The binder covered a largely hydrophobic helical surface of glutathione S-transferase F10, an enzyme from flowering plants, along with neighbouring loops and a rim bearing several charged side chains.

Target sequence: MVLTIYAPLFASSKRAVVTLVEKGVSFETVNVDLMKGEQRQPEYLAIQPFGKIPVLVDGDYKIFESRAIMRYIAEKYRSQGPDLLGKTIEERGQVEQWLDVEATSYHPPLLALTLNIVFAPLMGFPADEKVIKESEEKLAEVLDVYEAQLSKNEYLAGDFVSLADLAHLPFTEYLVGPIGKAHLIKDRKHVSAWWDKISSRAAWKEVSAKYSLPV

The starting design was a 63-residue minibinder with two helices and a short C-terminal tail.

Starting sequence: SKVRFIGMSAEEMLDRMIDSLMERGKEAEERIRNSSDEGEIKELEKEYRKLDKIANHVAKFRG

Backbone model:
Amino acid sequence: MVLTIYAPLFASSKRAVVTLVEKGVSFETVNVDLMKGEQRQPEYLAIQPFGKIPVLVDGDYKIFESRAIMRYIAEKYRSQGPDLLGKTIEERGQVEQWLDVEATSYHPPLLALTLNIVFAPLMGFPADEKVIKESEEKLAEVLDVYEAQLSKNEYLAGDFVSLADLAHLPFTEYLVGPIGKAHLIKDRKHVSAWWDKISSRAAWKEVSAKYSLPV
Amino acid sequence: SKVRFIGMSAEEMLDRMIDSLMERGKEAEERIRNSSDEGEIKELEKEYRKLDKIANHVAKFRG
């Protein structure tokens, strides 16, 4: 059966798509017409009850949440491409730890910057300058923790690339691009080297080129 | 009266952005249907594609 991604374009869906590309896995795409509210219709809510995107469908199996989709792909196709999960229970524990750090500590302040700096102006909405300042400070604190970790390890979870690294790609792309705060990455020697390595991966270059950021 | 984002949660911002995009998309489609000006139609179709691209980013910020 052929894997299908509903709403494969942009942002968090790039977590799932980059993982598929890293594994050399073929997939089909289904557009969800967001402008017409298809994500709110009964037929879509049957596969994603929160009306959110993306969703991966694999035969009768359905899974949503981009980070969960990454794990599903990495396990199912473990025998091809880079492992991405680690080879021992201890390495897997580190991968899971840093995935959770990305979701709970890194992403929230970065999301706030993305919404207020990039998308509020595009939509004609005023930005919240207090939130921007506080979010930059929070993100800087997280990146100090990353700097210390990456001074000891080649990648976040160890001396191997994993889902923990790949999960950062879609939103850090906003940070170094249209958010205009690349200094948060570049002023930290080990974070900067890490970003250069993961963003230079062939799979990410393909995904990033195909699903470009808004101007 | 103007609506502001100050003090609004990320979830509220996202909901408001999605609703605005759907409304603006409907307005553009109606104007396209009612226009006989090829230049106006081309500009409205370009605007619709821009709004669609923004929607595909914004809708995925929670997933």
């Amino acid at each position: 059966m052929v894997l299908t991604i509903y709403a494969p374009l942009f942002a968090s869906s790039k977590r799932a798509v980059v993982t598929l590309v890293e594994k050399g896995v073929s997939f089909e795409t289904v557009n969800v017409d967001l402008m017409k509210g298809e994500q709110r219709q009964p037929e879509y809510l049957a596969i994603q009850p929160f009306g959110k995107i993306p969703v991966l469908v694999d035969g009768d199996y359905k899974i949503f949440e981009s980070r969960a989709i990454m794990r599903y792909i990495a396990e199912k196709y473990r025998s091809q491409g880079p492992d991405l999960l680690g080879k021992t229970i201890e390495e897997r524990g580190q991968v899971e730890q840093w995935l959770d750090v990305e979701a709970t500590s890194y992403h929230p302040p970065l999301l706030a910057l993305t919404l207020n700096i990039v998308f509020a102006p595009l939509m004609g909405f005023p930005a919240d300058e207090k939130v921007i300042k506080e979010s930059e400070e929070k993100l800087a604190e997280v990146l100090d923790v990353y700097e210390a970790q990456l001074s000891k390890n080649e990648y976040l979870a160890g001396d191997f690339v994993s889902l923990a690294d790949l999960a950062h790609l879609p939103f850090t792309e906003y940070l170094v691009g249209p958010i205009g705060k690349a200094h948060l990455i570049k002023d930290r020697k080990h974070v900067s080297a890490w970003w250069d390595k993961i963003s230079s991966r062939a799979a990410w270059k393909e995904v990033s080129a195909k699903y470009s950021l808004p101007v | 009266s103007k609506v502001r984002f100050i003090g609004m949660s990320a979830e509220e911002m996202l909901d408001r952005m999605i609703d605005s995009l759907m409304e603006r998309g409907k307005e553009a489609e109606e104007r396209i249907r009612n226009s006989s000006d090829e230049g106006e139609i081309k500009e409205l179709e370009k605007e619709y594609r821009k709004l669609d691209k923004i929607a595909n980013h914004v809708a995925k910020f929670r997933g």

All structures here were computer models, and every effect on binding was predicted from them rather than measured.

The binder's first helix lay along target Leu111, Leu115, Phe119 and Met123. Its second helix touched target Phe10, Met35 and Phe119, and its tail reached target Ser12 and Ser66. Each step mutated the incumbent, meaning the best binder so far.

## Step 1: K60P

Binder Lys60, in the tail, touched target Ala7, Leu9, Ser13 and Ile53 and hydrogen-bonded to the Leu9 backbone. Against the target, the K60P variant was predicted to perform far better than the starting design, and it became the incumbent.

Pro60 rested on target Phe10 and Ile53 and kept a backbone hydrogen bond to Ser12. Binder Phe61 gained its own bond to that serine, while binder His57 lost one to target Tyr174. Proline restricts backbone rotation, so it may have held the tail in a shape suited to this site.

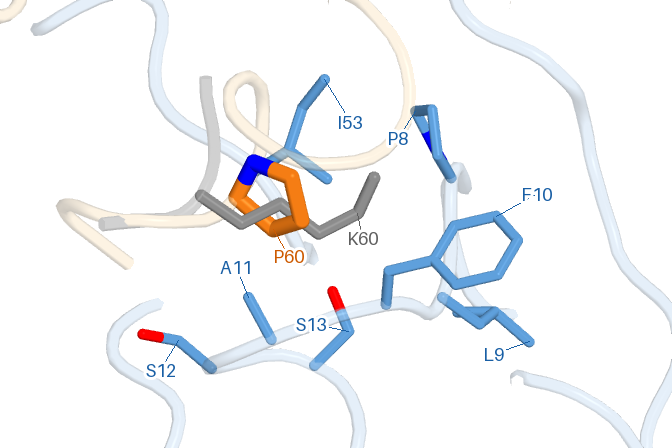
K60P is shown with the old side chain in gray, the new one in orange, and target residues including Phe10, Ser12 and Ile53 in blue. Each close-up shows one of several predicted models, with close polar atoms joined by dashes; the discussion ignores those that don't recur across predictions.

## Step 2: A10L+S20V+V58Y

Binder Ala10, Ser20 and Val58 touched target Leu111, Phe125 and Phe119, respectively. My read of the prediction for A10L+S20V+V58Y was a loss in affinity, so the incumbent stayed.

Leu10 met target Ala112 and Leu115, Val20 added Met123, and Tyr58 added Leu115, but three other binder residues lost contacts. The larger side chains may have crowded the interface, though no single mutation could be blamed.

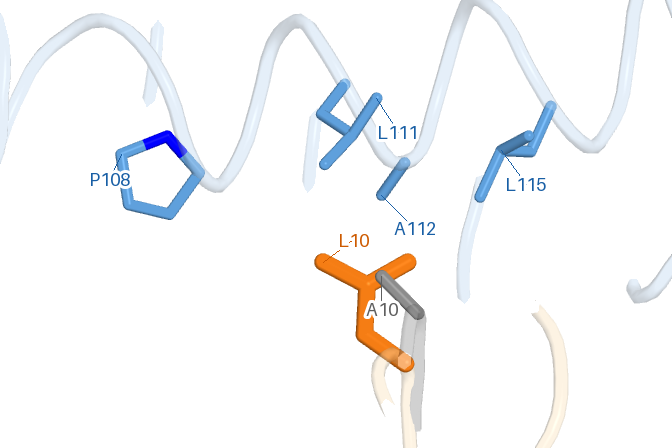
A10L is shown beside target Leu111, Ala112 and Leu115.

## Step 3: L21V+H57M+A59K

Binder Leu21 touched target Met123, His57 lay against target Phe10, Phe119, Leu213 and Pro214, and Ala59 met target Pro8 and Leu34. Once L21V+H57M+A59K was introduced, the modelled interaction weakened greatly, and the variant was dropped.

Val21 added target Met35, Met57 lost Leu213, and Lys59 left Pro8 to reach Gln39, Ile53 and the Gly51 backbone. Losing the histidine ring or fitting a long, charged chain into an alanine's space could each have been costly.

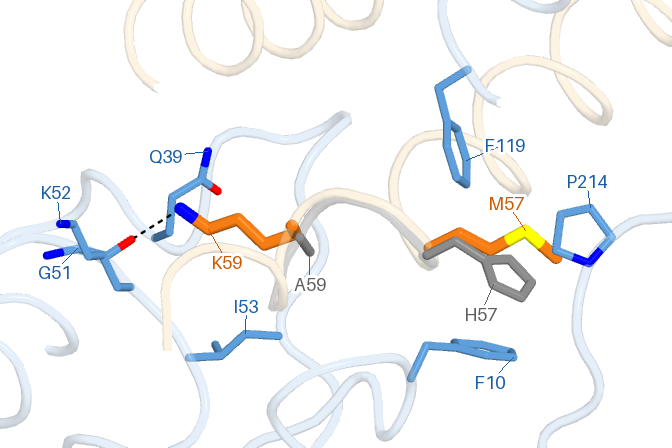
H57M and A59K are shown among target Phe10, Gln39, Gly51, Ile53 and Phe119.

## Step 4: L14R+A55L+F61Y

Binder Leu14 touched target Leu115, and Ala55 touched target Leu34 and Met35. Binder Phe61 occupied a hydrophobic pocket lined by target Ala11, Leu111, Thr114, Leu115, Phe119 and Phe171. L14R+A55L+F61Y left predicted binding about the same and was not kept.

Arg14 and Leu55 retained their predecessors' partners. Tyr61 left the pocket for target Lys52 and a backbone hydrogen bond with Ile53, while binder Asp15 gained a salt bridge to that lysine. These polar contacts may have offset the lost packing.

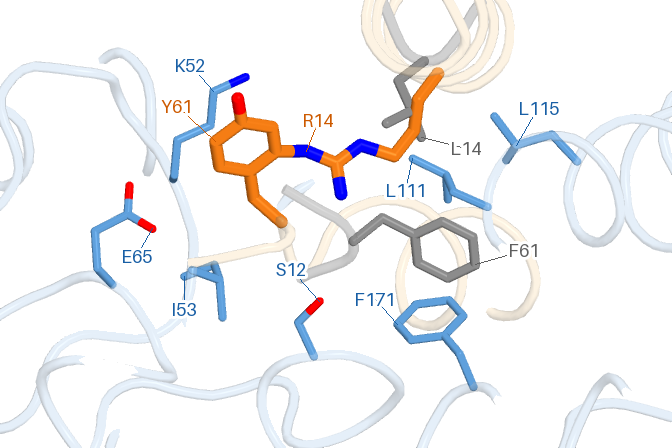
F61Y and L14R are shown with target Lys52, Ile53, Leu115 and Phe171.

## Step 5: K50R+A55L+F61L

Binder Lys50 only grazed target Leu122, Ala55 faced target Leu34 and Met35, and Phe61 sat in its pocket. With K50R+A55L+F61L, predicted binding improved over the incumbent, and all three mutations were carried forward alongside K60P.

Arg50 hydrogen-bonded to the backbone of target Leu122, and Leu55 put a larger hydrophobic group against Leu34 and Met35. Leu61 touched target Ala11, Phe119, Phe171 and Tyr174, while binder Pro60 gained a backbone-to-backbone bond with target Ser12. Any of these changes might have contributed.

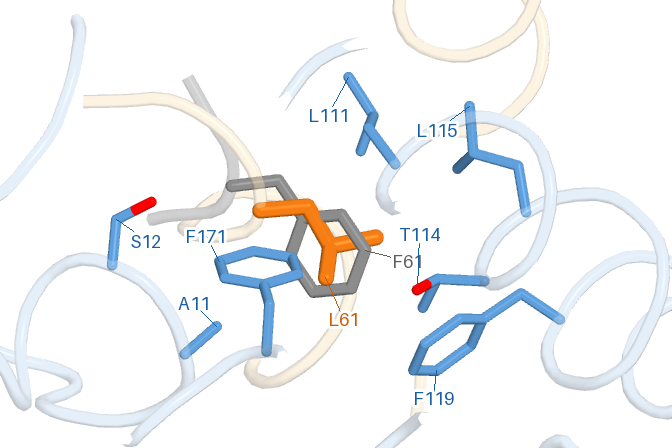
F61L is shown among target Ala11, Ser12, Phe119 and Phe171.

## Step 6: R4N

Binder Arg4, in the N-terminal loop, had no lasting contact with the target. The computed verdict on R4N was essentially unchanged binding, and the incumbent stood. Asn4 found no partner either, which probably explains why removing the charge mattered little.

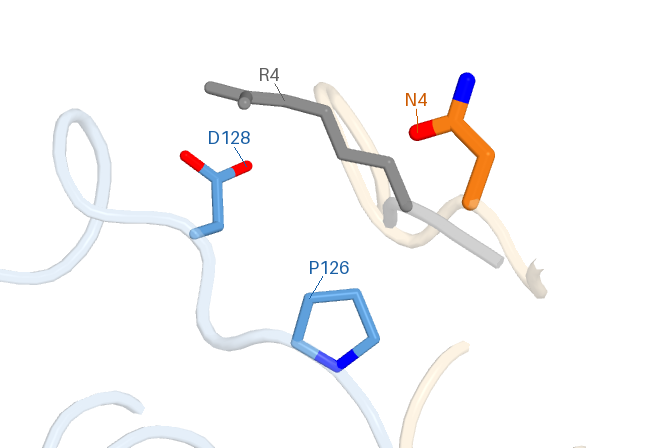
R4N is shown near target Pro126 and Asp128.

## Step 7: S20Q+R24F+R62K

Binder Ser20 brushed target Met123 and Phe125, Arg24 hydrogen-bonded to the Met123 backbone, and Arg62 lay against the similarly charged target Lys52. The S20Q+R24F+R62K variant was predicted to perform on par with the incumbent and was set aside.

Gln20 packed against both of its target neighbours, and Phe24 exchanged the hydrogen bond for contact with target Phe125, perhaps an even trade. Lys62 left two positive charges close together, as before.

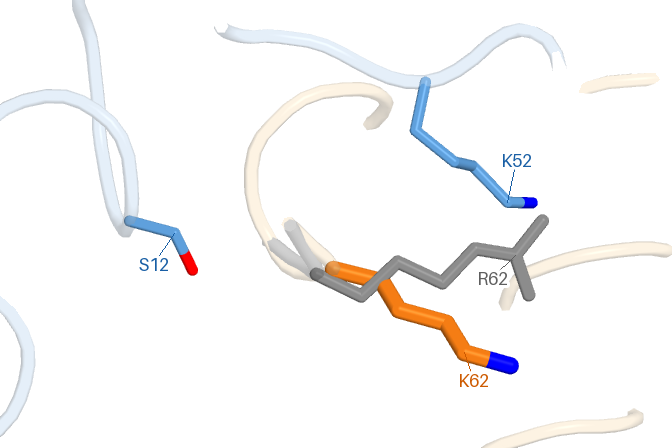
R62K is shown with target Ser12 and Lys52.

## Step 8: M13R+G25Y+L55E

Binder Met13 rested on target Leu115 and Asn116, Gly25 skimmed target Met35, and Leu55 covered target Leu34 and Met35. I read the prediction for M13R+G25Y+L55E as a large loss in affinity, and the incumbent remained.

Arg13 left target Leu115 and hydrogen-bonded to the Pro126 backbone. Tyr25 leaned on target Met35, while Glu55 kept only Leu34. Placing charges on two hydrophobic patches was a plausible cause, since charged groups shed water reluctantly, although the bulky tyrosine may also have interfered.

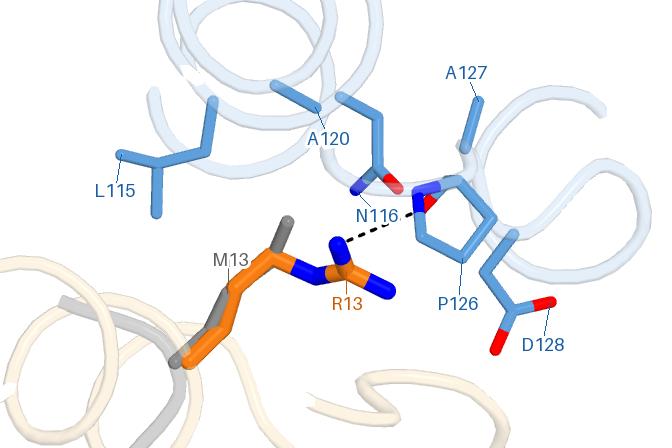
M13R is shown with target Leu115, Asn116 and Pro126.

## Step 9: R49E

Binder Arg49, on the second helix, made no consistent target contact. Once R49E was introduced, the modelled interaction persisted much as before, and the mutation was not retained. Glu49 also stayed clear of the target, presumably too distant for the charge reversal to matter.

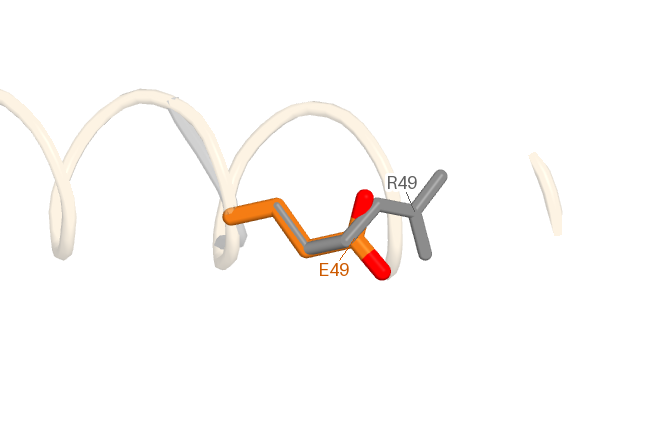
R49E is shown with no target residue near enough to draw.

## Step 10: F5V+I6N+N56Y

Binder Phe5 touched target Phe125, Ile6 grazed target Asp128, and Asn56 met target Pro8 and Phe10. F5V+I6N+N56Y left predicted binding roughly unchanged, so the incumbent stayed.

Val5 and Asn6 had no stable partners, whereas Tyr56 added target Leu34 and a hydrogen bond to Asn31. Gains and losses may have cancelled, or all may have been minor.

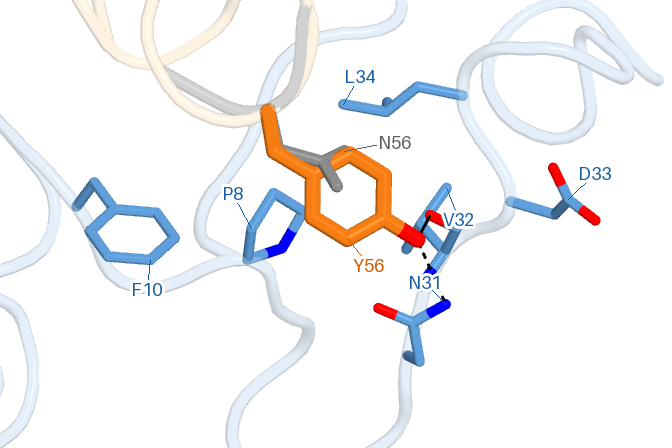
N56Y is shown with target Pro8, Phe10, Asn31 and Leu34.

## Step 11: R24F

Binder Arg24, hydrogen-bonded to the backbone of target Met123, was now mutated alone. With R24F, computed binding held steady against the incumbent, which kept its place.

Phe24 settled against target Phe125, as did binder Arg4. The hydrogen bond therefore seemed replaceable by packing.

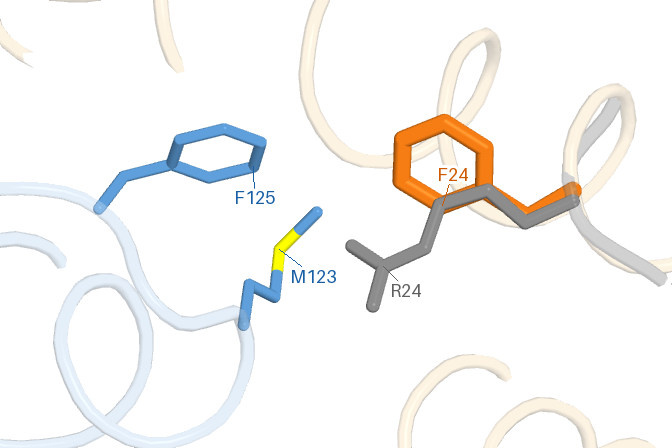
R24F is shown beside target Met123 and Phe125.

## Step 12: A10S

Binder Ala10, early in the first helix, touched target Leu111. The predicted verdict on A10S was no real change in binding, and alanine stayed. Ser10 kept the same contact, suggesting room for a small polar group.

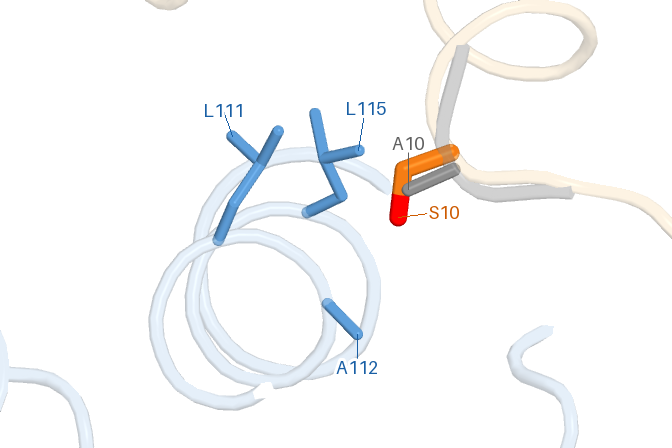
A10S is shown near target Leu111, Ala112 and Leu115.

## Step 13: E11D+L61F+R62G

Binder Glu11 lightly touched target Leu111, Leu61 occupied the pocket, and Arg62 lay against target Lys52. In the model, E11D+L61F+R62G performed about as well as the incumbent and did not replace it.

Asp11 remained peripheral, Phe61 added target Leu111 and Thr114, and Gly62 removed the charge beside Lys52. However, binder Pro60 lost its backbone-to-backbone bond with target Ser12, possibly offsetting those changes. The result cautioned against crediting Leu61 alone for step 5.

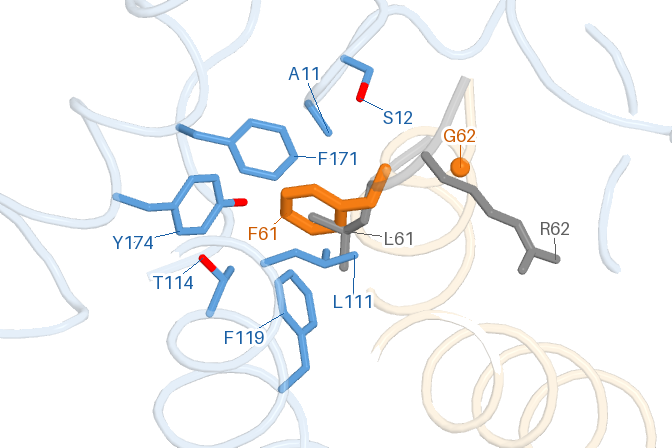
L61F and R62G are shown with target Ser12, Leu111, Thr114 and Phe171.

## Step 14: A10V

Binder Ala10, against target Leu111, was next replaced by branched valine. My read of the modelled A10V was probably no real difference in affinity, and it was not kept.

Val10 additionally reached target Ala112, to no evident benefit. The position seemed tolerant of small side chains, while leucine, tried only in combination, remained uncertain.

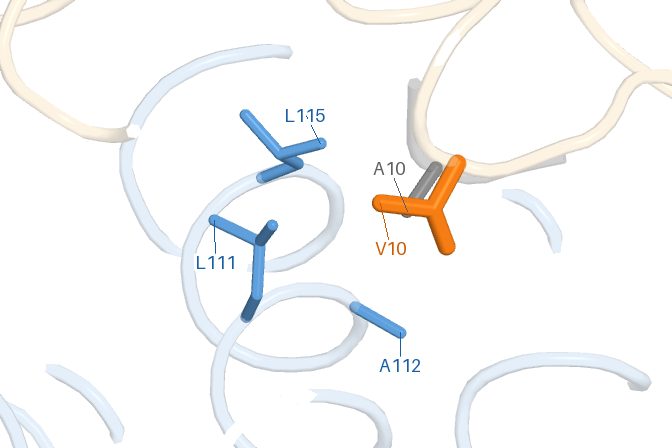
A10V is shown against target Leu111, Ala112 and Leu115.

## Step 15: N56S

Binder Asn56 lay on target Pro8 and Phe10. With N56S in place, the predicted interaction persisted largely unaltered, and the incumbent stood.

Ser56 held both contacts, and binder Asp52 exchanged its proximity to the like-charged target Asp33 for contact with Met35. Together with step 10, this suggested that size mattered little at position 56.

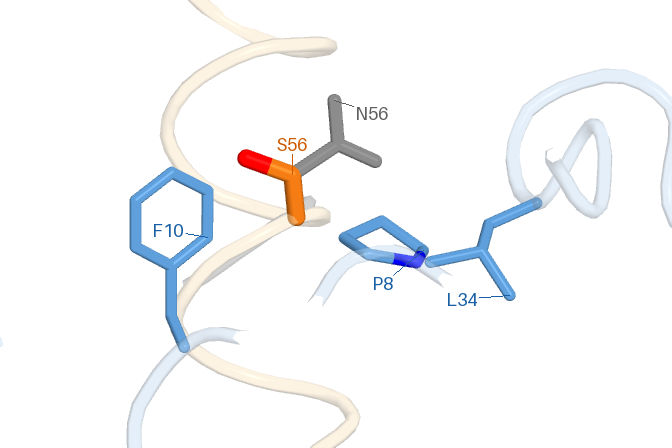
N56S is shown with target Pro8, Phe10 and Leu34.

## Step 16: S20G+L21Y+L61M

Binder Ser20 skimmed target Met123 and Phe125, Leu21 rested on that methionine, and Leu61 sat in the pocket. S20G+L21Y+L61M left computed binding about where it was and was not adopted.

Gly20 hardly reached the target, Tyr21 added target Phe125, and Met61 traded target Tyr174 for Leu111. Binder Arg50 lost its hydrogen bond to target Leu122, so that bond was probably either modest in value or compensated by new packing.

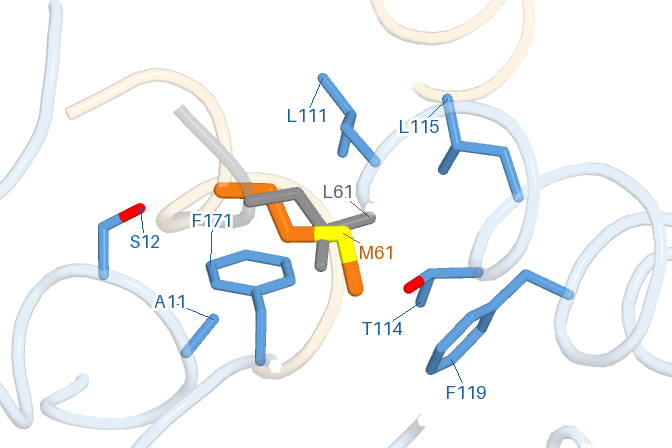
L61M is shown among target Ala11, Leu111, Phe119 and Phe171.

## The overall best design

The best design was the incumbent from step 5, K50R+A55L+K60P+F61L. It was predicted to bind far better than the starting design, and its interface was modelled with confidence.

Final sequence: SKVRFIGMSAEEMLDRMIDSLMERGKEAEERIRNSSDEGEIKELEKEYRRLDKILNHVAPLRG

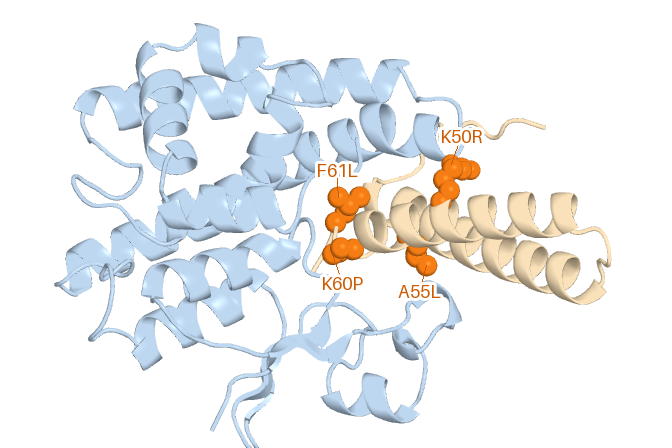
The whole final complex is shown with the target in pale blue, the binder in pale orange, and side chains that differ from the start as orange spheres.

## What this target wants from a binder

The predictions most clearly favored proline at binder position 60, where the tail's backbone hydrogen-bonded to target Ser12. They also favored Arg50, Leu55 and Leu61 as a group, placing a hydrogen-bond donor by target Leu122 and hydrophobic side chains on target Leu34 and Met35 and in the Phe119 and Phe171 pocket. Phenylalanine and methionine also fitted that pocket, whereas tyrosine lay outside it.

Binder Met13, Leu14, Met17, Leu21 and Val58 supplied nonpolar cover for the target surface from Leu115 to Met123. Binder His57 bridged target Phe10 and Phe119, and binder Asp19 paired with target Arg40, although none of these residues was tested alone. Binder positions 4, 24, 49 and 56 tolerated substitution, as did position 10 with small residues.

The predictions disfavored combinations that put charges at binder positions 13 and 55, paired lysine at 59 with loss of His57, or enlarged positions 10, 20 and 58 together. Overall, they favored a constrained tail and well-fitted hydrophobic contacts, with little reward for extra contacts at the edges.